Swaps in a minibinder against a bacterial flavodoxin family protein

The target is a bacterial flavodoxin family protein: MTERKFLTVFFSWGGNTRKAAGLIAETTGGDMFELRPEKAYSKIYPICAAQAKKERDKDARPPFSGGIADISQYTDIVLGYPAWWYTCPMIVLRFLEQYDLTGKNVYLFNTHGGSGAVGTDDIKKLCRGNVHKSIDGNHLTETYVREWLEL

The starting minibinder is: MSIKEIEAFIDLLKDLVDELDDDELVNLIKKAVKNPNAKEEMKEGFKEMMKSGLIDDPDDDALEDFFDELK

Predicted starting complex, target first:
């Protein structure tokens, strides 16, 4: 019999996704791991958009720094990202190739400028965990997070 | 400006992002939008793309700061 233990994994470019991830980690009492790209994206909007599009078009897997020493301790993964080119950023797919999430519940959220929830299909192709459809990560509250994660 | 026109512009930039640094890329963008009408059309197009989910989670005011730099 295993108690639930949460890890919130996320990528954030400008901070909005990081803020949402922080609320989730606080609500679950879980740990956090930020996917920090080894090569930073430009802070200049159209240049970052071009970098992201090149990655998507080439189906790239940009590397991130550090790692998770013992992912087996977590029963539940929350995976957060911004909407980039109507899906998740490619660094999120890199994480999914690097860690086997078999047997875990995987909850998704994405921040967006109006697109709504995206990325579930691309993530399901790579993730062996029990993947839940991505939810709208804008304007989360503690109450909604508790309901969403069945806390 | 339409979402397709912004995507085409970004397609042009994506071929250059490994060859040029940010300063060089900004200079090329400045040359492309020296006409005030072209600048305003591009700014409005990027605003629409942010609403549709082109690239989300920007640093605060990043898009506005970029277009202020193009003056």
């Amino acid at each position: 019999m295993t108690e639930r233990k949460f890890l919130t994994v996320f990528f954030s470019w400008g901070g909005n996704t990081r803020k949402a991830a922080g609320l989730i980690a606080e609500t679950t009492g879980g740990d956090m791991f930020e996917l920090r790209p080894e090569k930073a994206y430009s802070k200049i909007y159209p240049i970052c958009a071009a970098q992201a599009k090149k990655e998507r078009d080439k189906d790239a897997r940009p590397p991130f720094s550090g790692g998770i020493a013992d992912i087996s301790q977590y029963t539940d993964i929350v995976l957060g990202y911004p909407a980039w080119w109507y899906t998740c950023p490619m660094i999120v797919l890199r994480f999914l190739e690097q860690y086997d999430l078999t047997g875990k519940n995987v909850y998704l959220f994405n921040t967006h400028g109006g697109s709504g929830a995206v990325g579930t299909d691309d993530i399901k192709k790579l993730c062996r965990g029990n993947v839940h459809k991505s939810i709208d990560g804008n304007h989360l509250t503690e109450t909604y997070v508790r309901e969403w994660l069945e806390l | 400006m339409s979402i397709k026109e912004i995507e085409a512009f970004i397609d042009l930039l994506k071929d250059l992002v490994d060859e040029l640094d940010d300063d060089e890329l900004v200079n090329l963008i400045k040359k492309a939008v020296k006409n005030p009408n072209a600048k305003e059309e591009m700014k409005e197009g990027f605003k629409e793309m942010m609403k549709s989910g082109l690239i989300d989670d920007p640093d605060d005011d990043a898009l506005e700061d970029f277009f202020d730099e193009l003056k």

Every structure and binding outcome here is a computed prediction, with no laboratory measurement behind it.

The first design makes the swap D22L in helix 2, and the modelled interaction gets weaker. The binder's aspartate hydrogen bonds to target S42 and rests against I44 and I47, while leucine keeps only the I44 contact. A short polar side chain seems to suit this spot despite its hydrophobic neighbors. The starting sequence remains the template, the best design so far and the basis for the next.

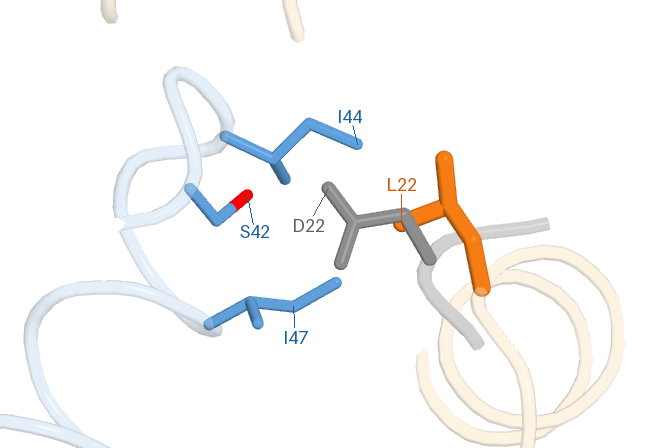
D22L beside target S42, I44 and I47, with the old side chain in gray, the new one in orange and target residues in blue. Only one of the repeated predictions is pictured each time, with dashes for its possible hydrogen bonds; the description keeps to bonds found in a majority of the models.

With L25M, also in helix 2, the modelled interaction stays about the same. Leucine and methionine both lie against target I47, so either hydrophobic side chain appears to serve. The template keeps leucine.

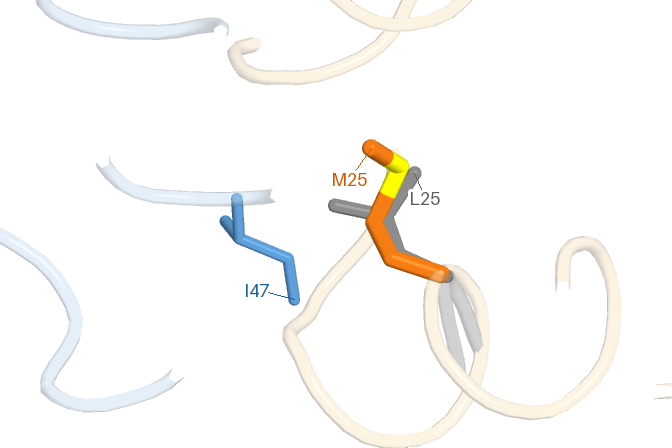
L25M beside target I47.

The next design combines K14P, D22E, S52K and I55V, and the modelled interaction becomes much weaker. Proline in helix 1 removes the salt bridge from binder K14 to target D57 and may strain the helix. Binder E22 still bonds to target S42 but leaves I47. Binder K52 in helix 3 only grazes the target, as serine does, and V55 in the following loop keeps isoleucine's partners, although neighboring D56 loses its hold on target T111. The decline cannot be assigned to one swap, and none is kept.

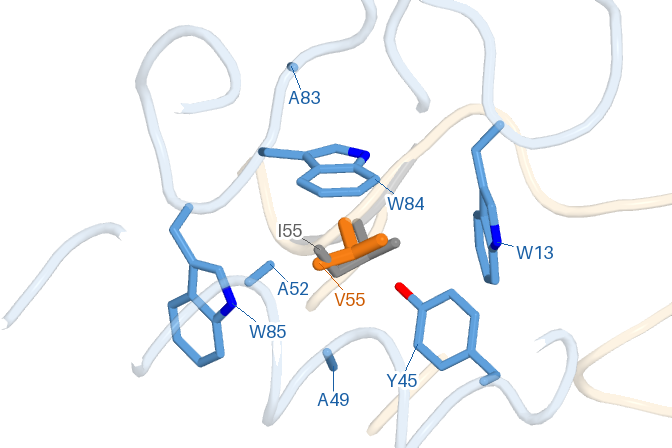
I55V among target W13, Y45, A49, W84 and W85.

D11N in helix 1 leaves the modelled interaction essentially unchanged. The binder's aspartate forms a salt bridge with target K53 but also sits near the negative charge of target D57. Asparagine hardly reaches either, so losing an attraction and a repulsion together may roughly balance out. The template retains D11.

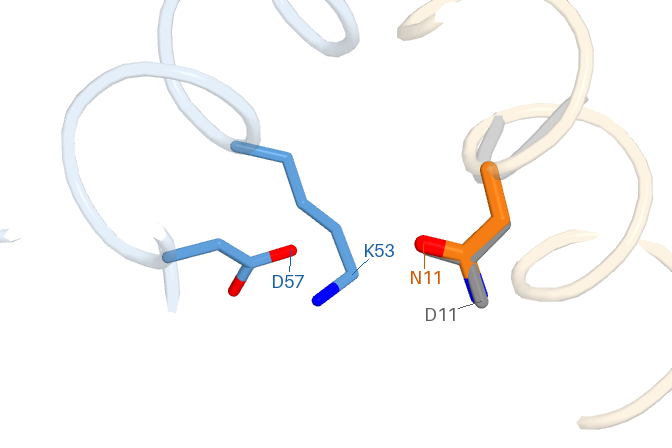
D11N near target K53 and D57.

L54G, in the loop after helix 3, strengthens the modelled interaction. Leucine leans on target W85 and shares a backbone hydrogen bond with it, and glycine keeps only the bond. The contacts do not explain the gain, though glycine may let the loop turn with less strain. This design becomes the template.

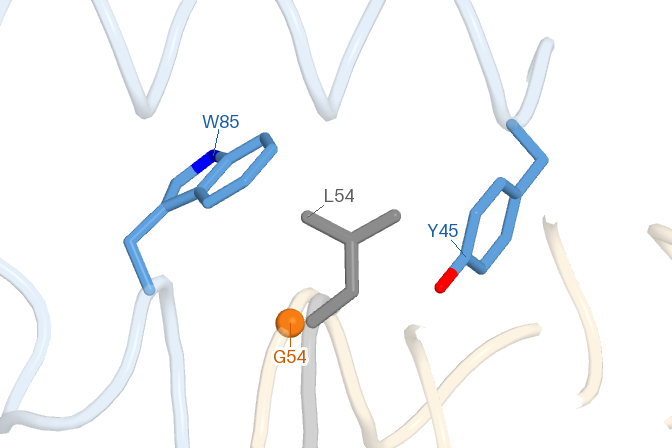
L54G with target Y45 and W85.

Next come I10V, S52I, I55L and D56E together, and the modelled interaction gets stronger. In helix 1, V10 keeps target A50, K53 and W85 while giving up P46 and A49. Binder I52 settles against target Y86, which serine only brushes, and binder L55 exchanges target W85 for C48. The longer acid at binder position 56 hydrogen bonds to target N16 and T111 and touches P82, in place of aspartate's bonds to target W84, H112 and G113. Better cover of the tyrosine and the glutamate's reach could both help, but neither is tested alone. All four swaps enter the template.

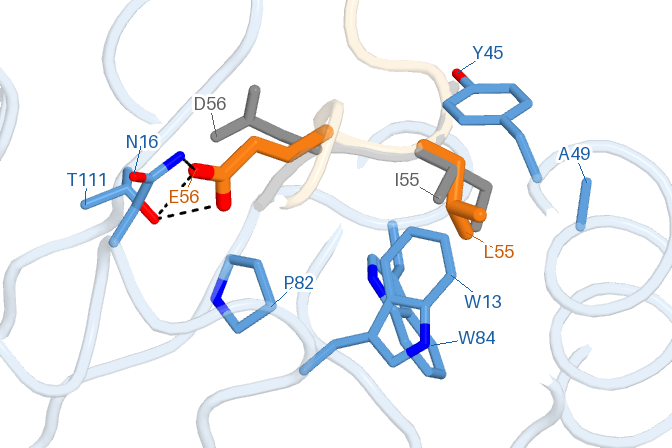
D56E and I55L among target W13, N16, Y45, A49, P82, W84 and T111.

The loop swap P58A makes the modelled interaction stronger. Alanine touches target W13 and G14 just as proline does, but new backbone hydrogen bonds join binder G54 to target W85 and binder D59 to target G14. Removing the proline ring plausibly frees the loop to make them, even as binder L55 slips off target W13. A58 is carried forward.

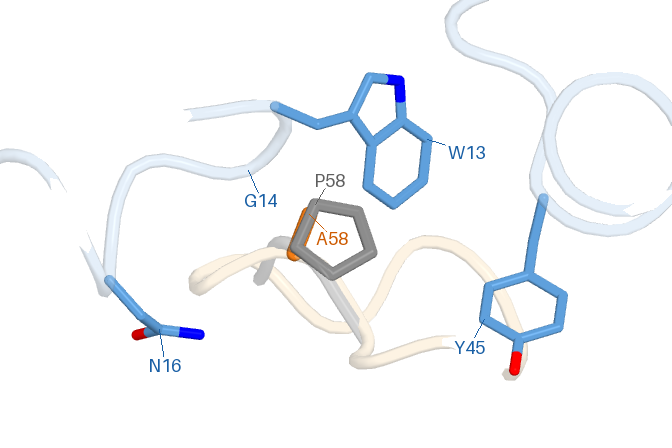
P58A near target W13, G14, N16 and Y45.

With A62M in helix 4, the modelled interaction weakens. Alanine scarcely meets target W13, K43 and Y45, whereas methionine lies against W13. Meanwhile, binder E56 loses close contact with target N16 and P82, and binder M50 leaves target G113. The added bulk may shift the loop at a cost greater than the new contact repays, and A62 stays.

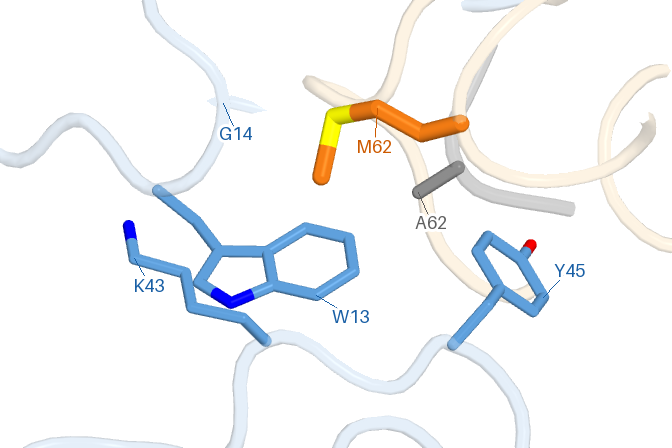
A62M near target W13, G14, K43 and Y45.

A design carrying G53L, D57F, D59N and L63I has a far weaker modelled interaction. In the binder's loop, L53 replaces glycine's backbone hydrogen bonds to target W85 and Y86 with simple packing. Binder F57 adds contact with target W13 but drops the backbone bond to N16, and binder N59 loses the bond to target G14 without finding a steady partner. In helix 4, I63 keeps leucine's contact with target Y45. The missing loop bonds are a likely cause, although the swaps cannot be judged separately. The template is unchanged.

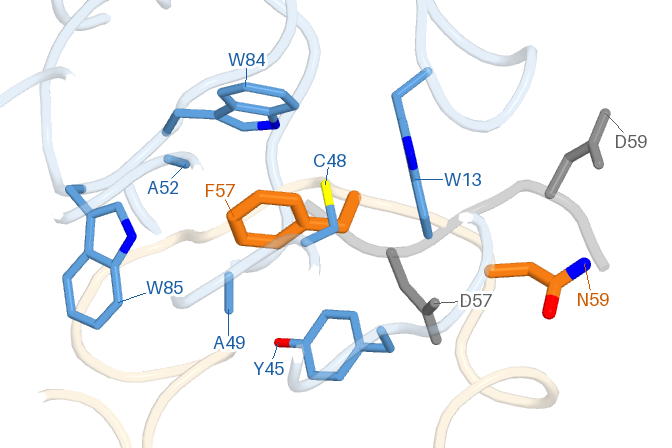
D57F and D59N with target W13, Y45, C48, A49, W84 and W85.

D22E on its own weakens the modelled interaction. Glutamate preserves the hydrogen bond to target S42 and the contact with I44, but loses I47, as leucine does at this position. The bond alone therefore seems insufficient, and aspartate's compact fit may matter too. D22 remains.

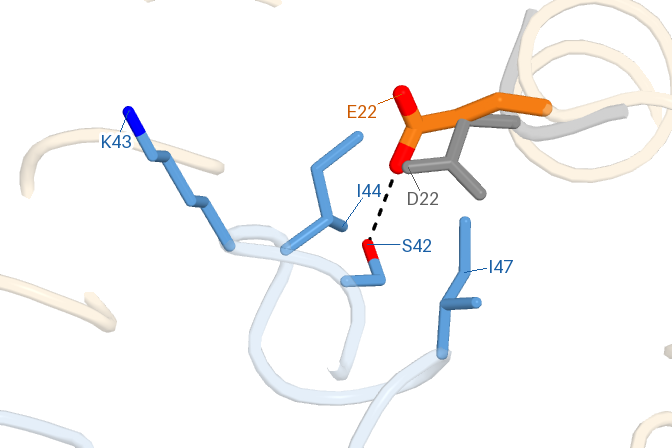
D22E beside target S42, K43, I44 and I47.

In helix 1, K14V gives a weaker modelled interaction. Valine still meets target A50 and K54 and avoids lysine's repulsion from target K53, but it cannot form the salt bridge to target D57. That bridge appears to be worth more than the repulsion costs, though binder D59 also loses its bond to target G14. The template keeps lysine.

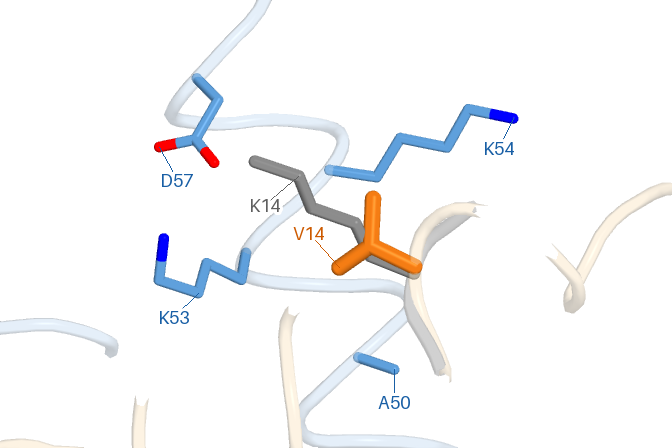
K14V facing target A50, K53, K54 and D57.

One turn along the helix, V17E weakens the modelled interaction sharply. Valine sits against target A50 and Q51. Glutamate gains a hydrogen bond to Q51 and a salt bridge to target K54, yet binder positions 14 and 17 both lose A50. The new polar contacts probably fail to pay for placing a charge where a small hydrophobic group fits, and the swap is dropped.

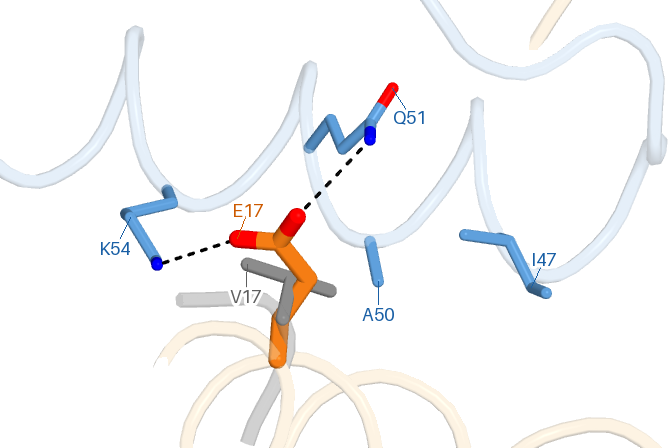
V17E facing target I47, A50, Q51 and K54.

After D11E in the same helix, the modelled interaction is weaker. Glutamate has the same salt bridge to target K53 and the same closeness to target D57 as aspartate. Nearby, binder K14 moves from target A50 toward K53, but the contacts give no clear reason for the result. D11 is retained.

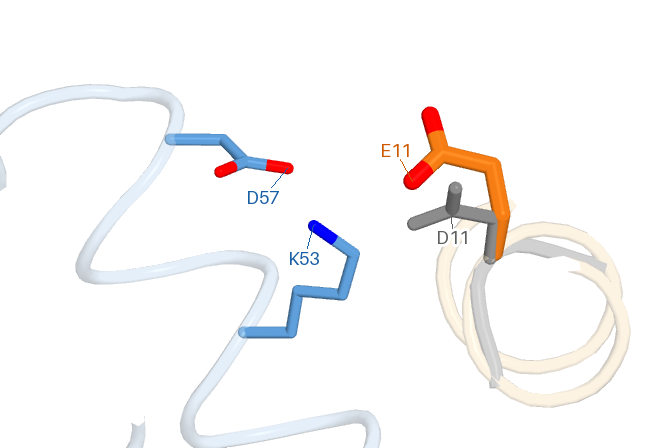
D11E near target K53 and D57.

Combining F46L, E56R, L63I and F66Y makes the modelled interaction much weaker. In helix 3, L46 holds target Y45 but loses P46. Binder R56 keeps the backbone bond to target A83 while giving up glutamate's hydrogen bonds to N16 and T111. In helix 4, I63 and Y66 meet the same partners as before. Reversing the charge in a pocket that accommodates an acid is a plausible cause, but no design isolates it. None of these swaps is adopted.

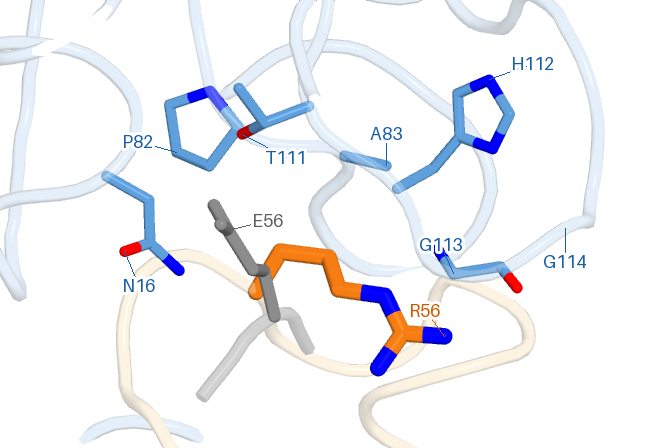
E56R among target N16, P82, A83, T111, H112 and G113.

With L13W in helix 1, the modelled interaction weakens greatly. Tryptophan keeps leucine's contact with target P46 and adds a hydrogen bond to its backbone. However, binder E7 loses target W85 and Y86, and binder V10 loses target A50, which suggests that the large ring pushes the helix out of position. Leucine stays.

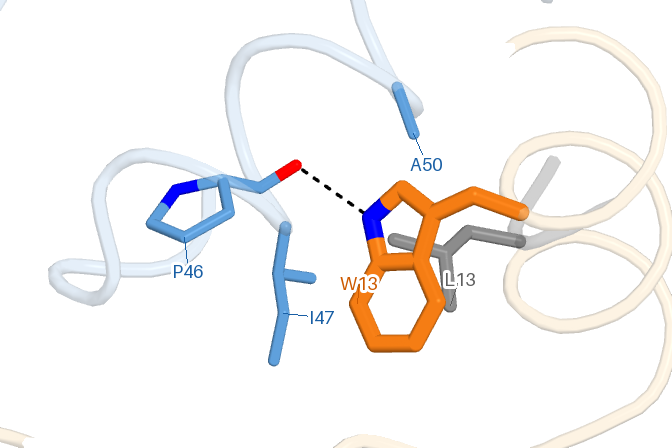
Binder L13W beside target P46, I47 and A50.

G53W in the loop produces a far weaker modelled interaction. Tryptophan reaches target Y45, A49, A52, W84 and W85, but glycine's backbone bonds to target W85 and Y86 disappear, as does the bond from binder G54 to W85. The design containing G53L also loses the bonds at position 53, so glycine probably permits a backbone shape that extra hydrophobic contact cannot replace. The swap is not kept.

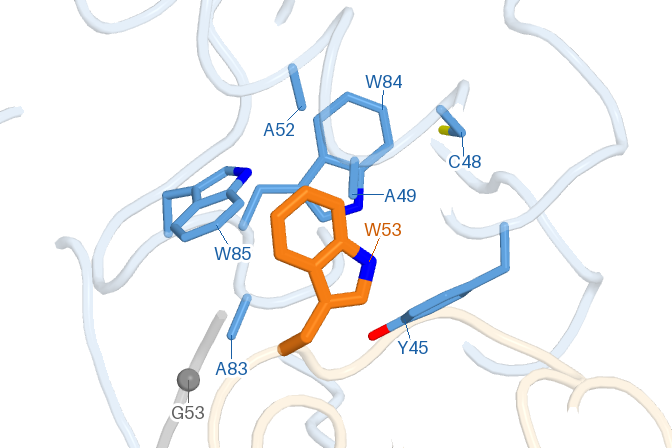
G53W among target Y45, A49, A52, W84 and W85.

The best design overall is the template reached with P58A, which also carries I10V, S52I, L54G, I55L and D56E. Its modelled interaction is far stronger than that of the starting binder, and its interface is predicted with confidence.

Its sequence is: MSIKEIEAFVDLLKDLVDELDDDELVNLIKKAVKNPNAKEEMKEGFKEMMKIGGLEDADDDALEDFFDELK

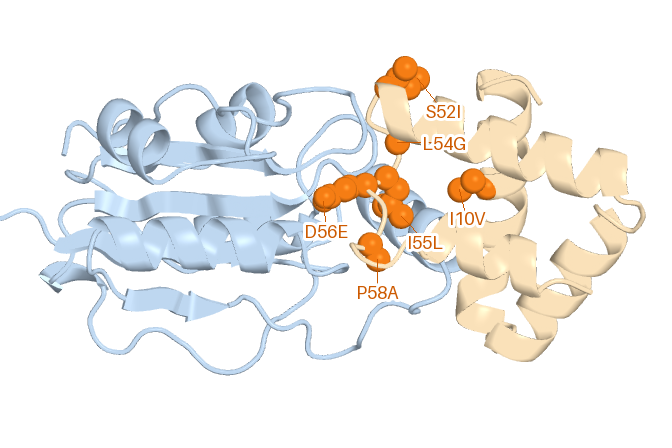
The whole final complex, with the target in pale blue, the binder in pale orange and side chains that differ from the start as orange spheres.

Against this target, the predictions favor a binder loop whose backbone can hydrogen bond to target G14, A83, W85 and Y86. That points to glycine at binder positions 53 and 54 and alanine over proline at 58. They also favor hydrophobic I52 against target Y86, L55 among target Y45, C48, A49 and W84, and an acid at 56 reaching target N16 and T111, though these choices and V10 are supported only as a group.

Along the helices, the favored pattern is modest hydrophobic side chains at binder positions 10, 13 and 17, lysine at 14 to pair with target D57, and aspartate at 22 beside target S42 and I47. Binder L25, I29, F46, M50, L63 and F66 cover the target's stretch from I44 to I47, while binder E7 and D18, never varied here, make polar contacts with target Y86 and K54. Binder position 25 tolerates methionine, and 11 tolerates asparagine. The predictions argue against bulky side chains at 13, 53 and 62, a negative charge at 17, and longer acids at 11 and 22, even where such a swap adds contacts of its own.